Interviewer: A phenylalanine stands out in a loop of our target, bacterial ribosome-binding factor A.

The target sequence is: MANTLRVEKITAEILRALSEILRTEVHDLRVAEHFGSITRVDLTRDLRHATVYISVFGDQESQKAFMDGLASARGFIRSELGRRVRLRHIPDLHFKLDLSLEKGAQVISLIENLRSQGQL

The starting minibinder, 80 residues long, is: QDELEIELAIRMYKIMQRMKKLYREEAKGKGDKKSFPKALKKLKKELRALRNDLQKLGDEKKREDFTFFYKFLMNPLALQ

Co-folded model of the target and the binder:
Amino acid sequence: MANTLRVEKITAEILRALSEILRTEVHDLRVAEHFGSITRVDLTRDLRHATVYISVFGDQESQKAFMDGLASARGFIRSELGRRVRLRHIPDLHFKLDLSLEKGAQVISLIENLRSQGQL
Amino acid sequence: QDELEIELAIRMYKIMQRMKKLYREEAKGKGDKKSFPKALKKLKKELRALRNDLQKLGDEKKREDFTFFYKFLMNPLALQ
Repeated sequence: MANTLRVEKITAEILRALSEILRTEVHDLRVAEHFGSITRVDLTRDLRHATVYISVFGDQESQKAFMDGLASARGFIRSELGRRVRLRHIPDLHFKLDLSLEKGAQVISLIENLRSQGQL
Repeated sequence: QDELEIELAIRMYKIMQRMKKLYREEAKGKGDKKSFPKALKKLKKELRALRNDLQKLGDEKKREDFTFFYKFLMNPLALQ
């Protein structure tokens, strides 16, 4: 089991690497054409499992598309992570939608209202 | 101020749709490989020009929400 400081350091390295991989290496249209952000990474103390929380800008359809694309690319993303971070074991990746953030809610609601009125 | 908010939402949404189209075409590998960075840079310049109008929104919560949207469009997958 890694101590708390080591887990935090590795977690930060994983977050940075995953953000770059998703931006530059994942070409699935569901990911590439949508706007998402990694909000948090939780790494287990045995370093075997990483839960990656994702915030996606847009409606539920956009959120589902992005998450489906991540799930489809999970093996590729894990392989790329292993090339960028020096770890004895590359953690299994678990992508979860982060619904706890309310940032942007008023803009999303306004856009949806404008679309329903035919103004977009 | 409601008119500014609506105008900003429409303009940012249209930029977002143009970015989505651009990312979609790049992901398919179609087109000139040098045109993508140039086209994206132009869209980001258009988005950046909206910053002054974002700051003119009178409601703090609205400024925060529009700024969040702005940051998503400028650097997707890099917001923290």

How do they meet?

Designer: All structures and outcomes here are computed rather than measured, so every verdict on binding rests on a predicted interface. That phenylalanine is target F35, surrounded by side chains from binder helices 1 and 3. Binder M16 and F72 touch both it and target F57, while binder Y13 and F69 meet the target helix carrying I111.

Interviewer: What does E5K+Y13W+A27L+F72K do?

Designer: It is predicted to diminish binding, so the starting design stays. The mutant cannot be placed reliably on the target. Binder F72 originally lies against target F35, G36 and F57, where a charge seems unsuitable, but any of the four substitutions could contribute.

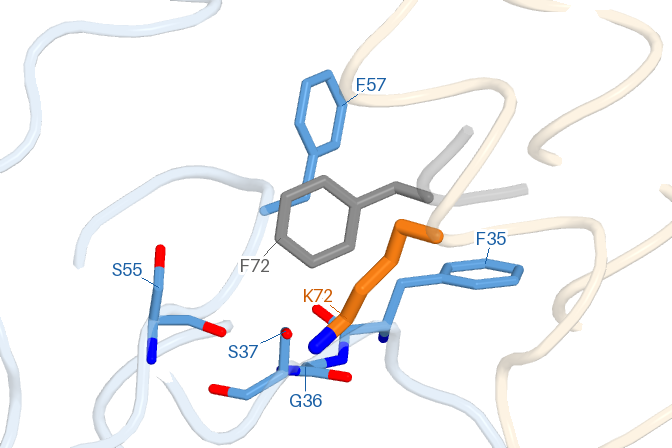
F72K overlaid on the earlier pose near target F35 and F57, with the old side chain gray, the new one orange and target residues blue. These views use one predicted model apiece and draw its polar contacts as dashes; the description keeps to bonds found in a majority of the models.

Interviewer: And Y23N, in helix 1?

Designer: This mutant is predicted to bind more tightly and becomes the best design so far. Tyrosine rests on target F35, whereas asparagine meets target R23. Binder Y13 also gains target F57, so the smaller residue may let the helix settle differently.

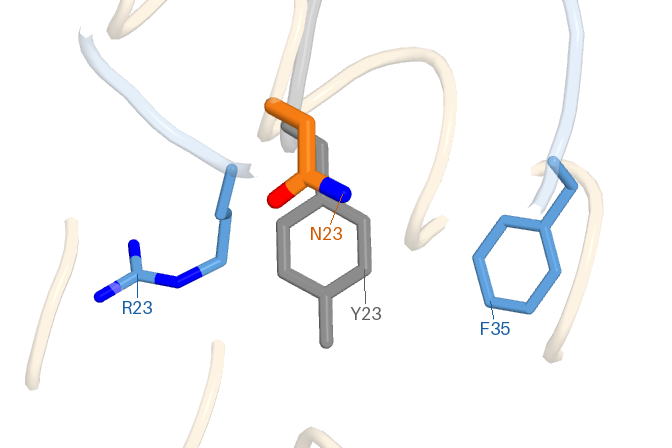
Y23N near target R23 and F35, with the old binder overlaid on the new pose.

Interviewer: What about I6L+Y13F+A27V+Q80M?

Designer: It is predicted to bind more weakly and is dropped. Without its hydroxyl, binder residue 13 loses a hydrogen bond to target R115, and it also leaves target F57. Methionine 80 trades a hydrogen bond to target R23 for packing. Their separate effects are unknown.

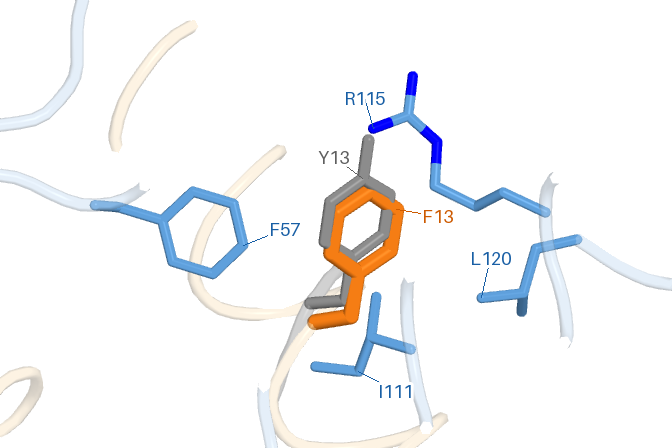
Y13F among target F57, I111, R115 and L120.

Interviewer: How does E26L+L40F+L73D fare?

Designer: It is predicted to diminish binding sharply, with no dependable arrangement on the target. Leucine cannot keep binder E26's salt bridge to target R23, and aspartate puts a charge where binder L73 touches target F35. Either could be costly.

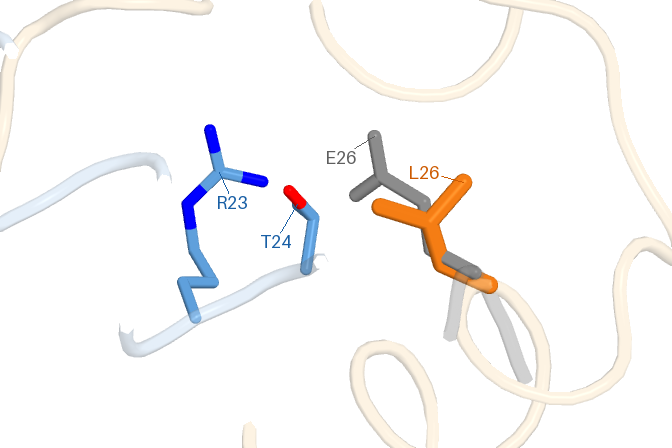
E26L overlaid on the earlier pose beside target R23 and T24.

Interviewer: And I6K alone?

Designer: Weaker binding is predicted. Isoleucine in helix 1 nestles against target L110 and L114, while lysine only grazes them, probably giving up useful hydrophobic packing.

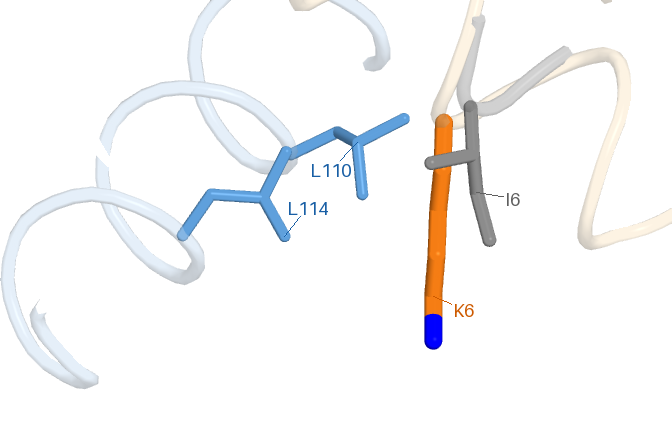
I6K beside target L110 and L114.

Interviewer: What happens with I6K+A27R+D65S?

Designer: The combination is predicted to boost binding, and all three carry forward. Binder R27 hydrogen-bonds to the backbone of target R23 and V26, where alanine hardly reaches the surface. In helix 3, S65 bonds to the backbone of target K103, G104, Q106 and V107, against only Q106 for aspartate. Binder K6 bonds to target Q119, though its result alone suggests the other two supply the gain.

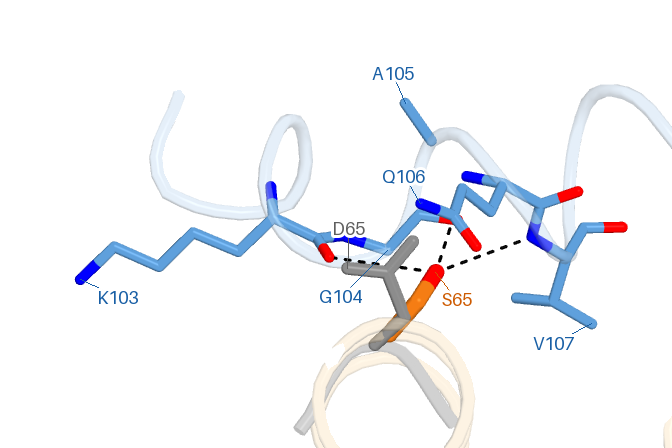
D65S beside the target stretch from K103 to V107.

Interviewer: What about P37K, in helix 2?

Designer: It is predicted to bind more weakly, so proline stays. Neither side chain touches the target consistently, and the small shifts elsewhere don't explain the result.

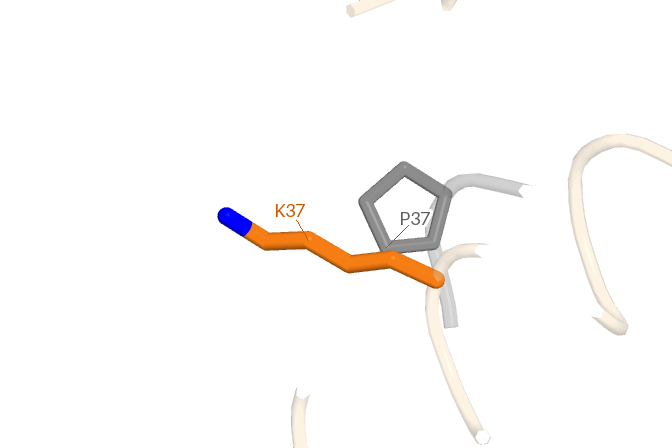
P37K, with no target residue close enough to draw.

Interviewer: And K20M+K62A+F66T+Q80M?

Designer: This is predicted to bind more tightly, making it the best design so far. Binder M20 gives up lysine's hydrogen bond to the target E33 backbone and lies against target H34 and F35. Binder M80 rests along target R23, which glutamine only brushes. Residue 62 stays peripheral, and residue 66 largely withdraws from target V107. The methionines' packing plausibly helps, but this mutant isolates neither.

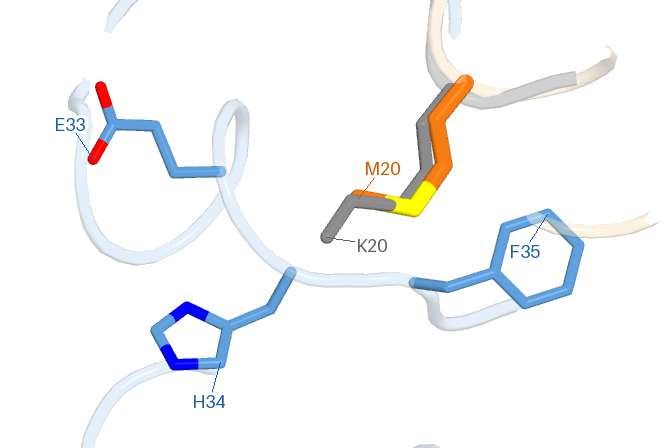
K20M beside target E33, H34 and F35.

Interviewer: What does F68V do?

Designer: Predicted binding is about unchanged, and phenylalanine stays. Valine in helix 3 loses target S100 but still reaches L101, K103 and G104, so the full ring appears dispensable.

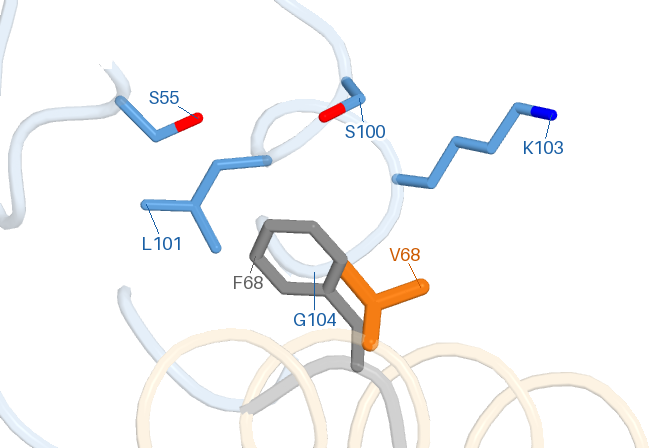
F68V near target S100, L101, K103 and G104.

Interviewer: How about A9Q+M19E+S65M+F69L?

Designer: It is predicted to bind far more weakly, and no trustworthy complex emerges. Polar groups replace binder A9, against target L110 and I111, and binder M19, against target F35. The binder also loses the S65 hydroxyl and F69 ring, so there are several plausible causes.

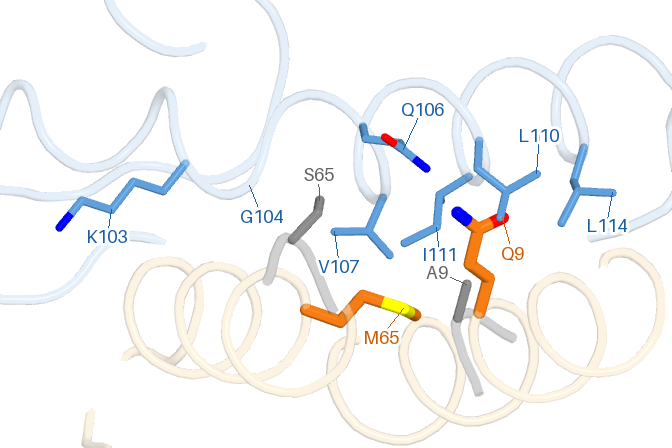
S65M and A9Q overlaid on the earlier pose near target G104, Q106, V107, L110 and I111.

Interviewer: And F72K by itself?

Designer: That is predicted to diminish binding greatly. The phenylalanine in helix 3 contacts target F35, S55, V56 and F57. Lysine instead touches target L101 and bonds to the V56 backbone, apparently a poor exchange for aromatic packing.

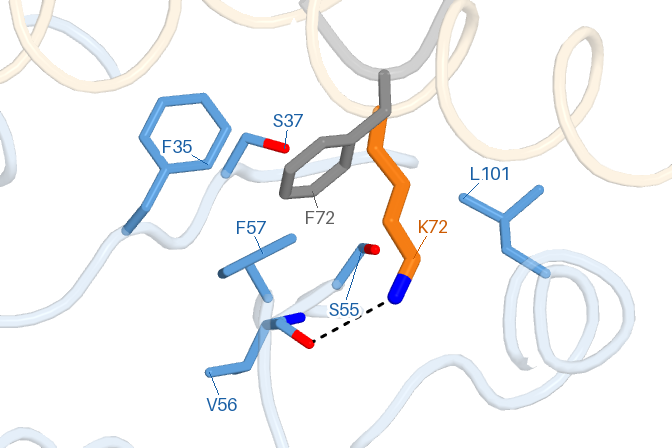
F72K among target F35, S55, V56, F57 and L101.

Interviewer: What about K6I+E26R+F72Y+L73F?

Designer: Much weaker binding is predicted, with no reliable placement. Extra bulk at binder positions 72 and 73 might crowd the patch around target F35, and binder R26 might repel target R23. Neither idea is tested separately.

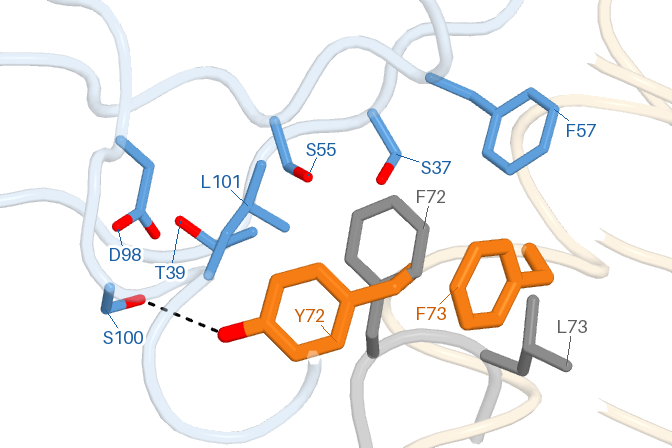
F72Y and L73F near target S37, S55, F57 and L101.

Interviewer: And F36H+P37K+A78K?

Designer: This mutant is predicted to bind far more weakly, and its position is uncertain. Binder F36 only skims target R23, while P37 and A78 make no lasting contact, so the interface offers little explanation. The binder's own fold may be disturbed.

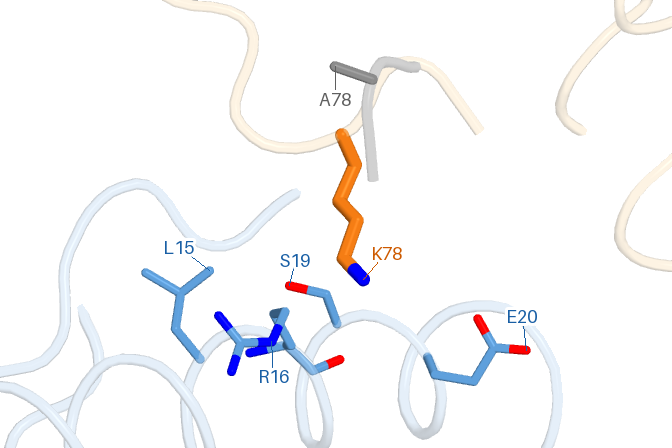
A78K overlaid on the earlier pose near target L15, R16, S19 and E20.

Interviewer: What does M80Q do?

Designer: Restoring glutamine at the binder's tail is predicted to diminish binding. It scarcely reaches target R23, and binder P76 loses target F35. This suggests methionine contributes, perhaps by lying along arginine's hydrocarbon stem.

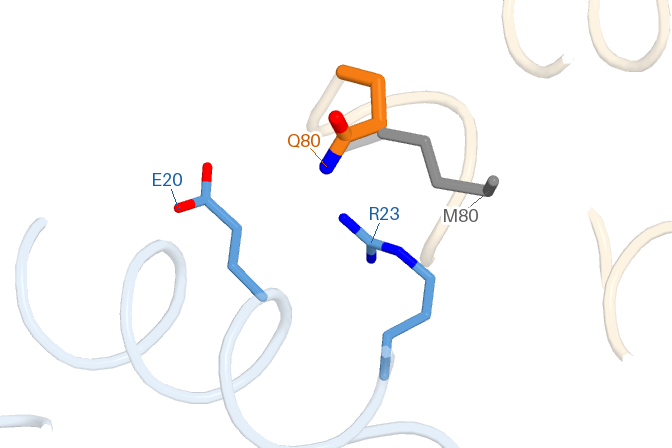
M80Q near target E20 and R23.

Interviewer: And E64V, in helix 3?

Designer: It is predicted to leave binding much the same, so glutamate remains. Both side chains merely graze target K103, which may be why the charge matters little.

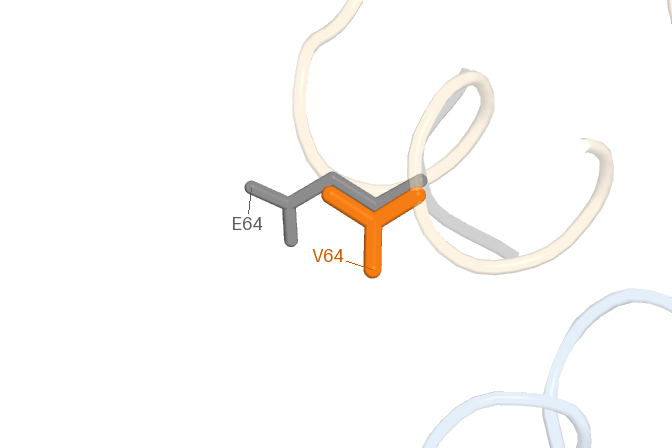
E64V, with no target residue near enough to show.

Interviewer: How does Y13F+D59E+K61E fare?

Designer: It is predicted to diminish binding severely, leaving no convincing complex. Binder D59 and K61 only brush target Q106, whereas Y13 is well packed and hydrogen-bonds to target R115. The missing hydroxyl is a suspect again, but so is the charge reversal at 61.

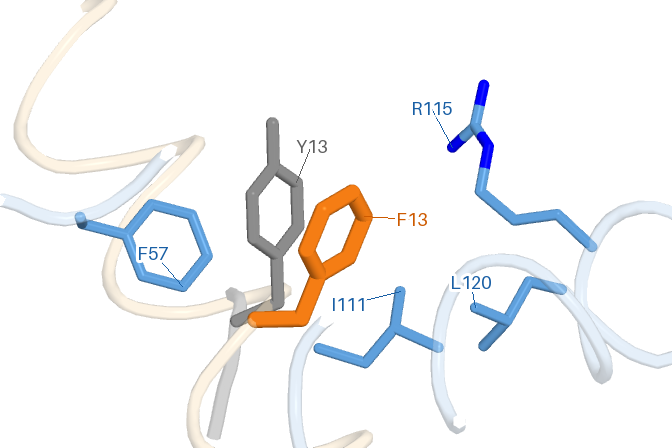
Y13F with target F57, I111, R115 and L120.

Interviewer: What about M80N?

Designer: It is predicted to bind more weakly. Like glutamine, asparagine hardly meets target R23, and binder P76 leaves target F35. A polar amide seems less suited here than methionine.

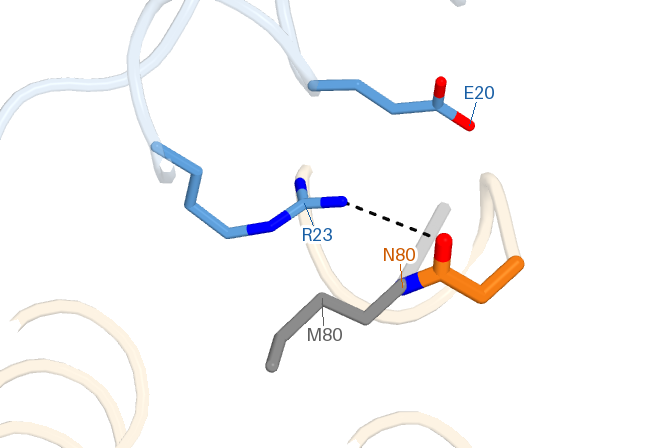
M80N near target E20 and R23.

Interviewer: And M16I+K61E+F68W+M80E?

Designer: Far weaker binding is predicted, despite new polar contacts. Binder W68 bonds to the target S100 backbone, and E80 forms a salt bridge with target R23. Residues 16 and 61 keep their partners, but binder P76 again loses target F35. Removing M80 may explain part of the drop, though the contacts don't account for its size.

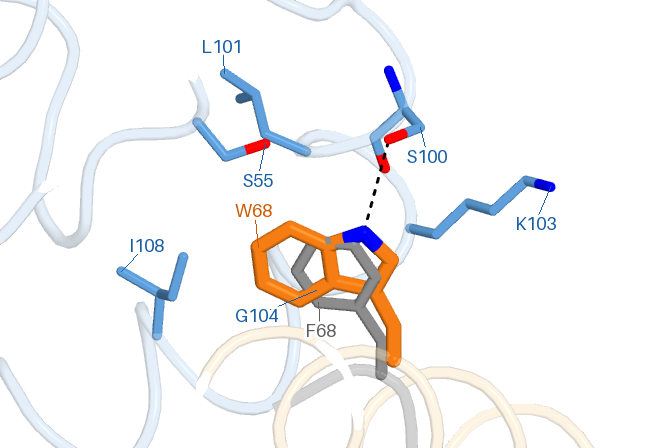
F68W near target S100, L101, K103 and G104.

Interviewer: Which design comes out best overall?

Designer: The one carrying I6K+K20M+Y23N+A27R+K62A+D65S+F66T+Q80M. It is predicted to bind far more tightly than the start, with a confidently modelled interface.

Its sequence is: QDELEKELAIRMYKIMQRMMKLNREERKGKGDKKSFPKALKKLKKELRALRNDLQKLGDEKARESTTFFYKFLMNPLALM

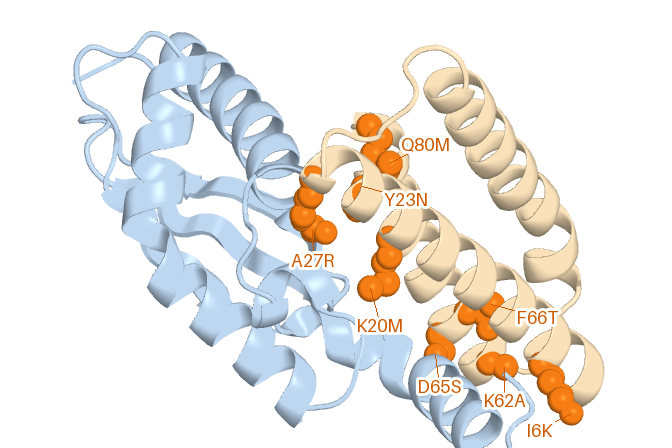
The whole final complex, with the target pale blue, the binder pale orange and side chains that differ from the start as orange spheres.

Interviewer: What does this target want from a binder?

Designer: The predictions favor hydrophobic cover for target F35 and F57, supplied by binder M16, M19, M20, F69, L73 and P76, with the clearest evidence for F72. Along the target helix, they favor a design with small A9, nonpolar I10 and Y13, whose hydroxyl reaches target R115.

Around that core, they favor binder R27 and S65 bonding to target backbone, though these two are only assessed together, and N23 and M80 against target R23. Binder positions 64 and 68 each tolerate valine.

They disfavor lysine at binder position 72, amides at 80, and lysine introduced alone at 6 or 37. Less certainly, since the evidence comes from combinations, they argue against acidic residues at 19 or 73 and against removing the Y13 hydroxyl.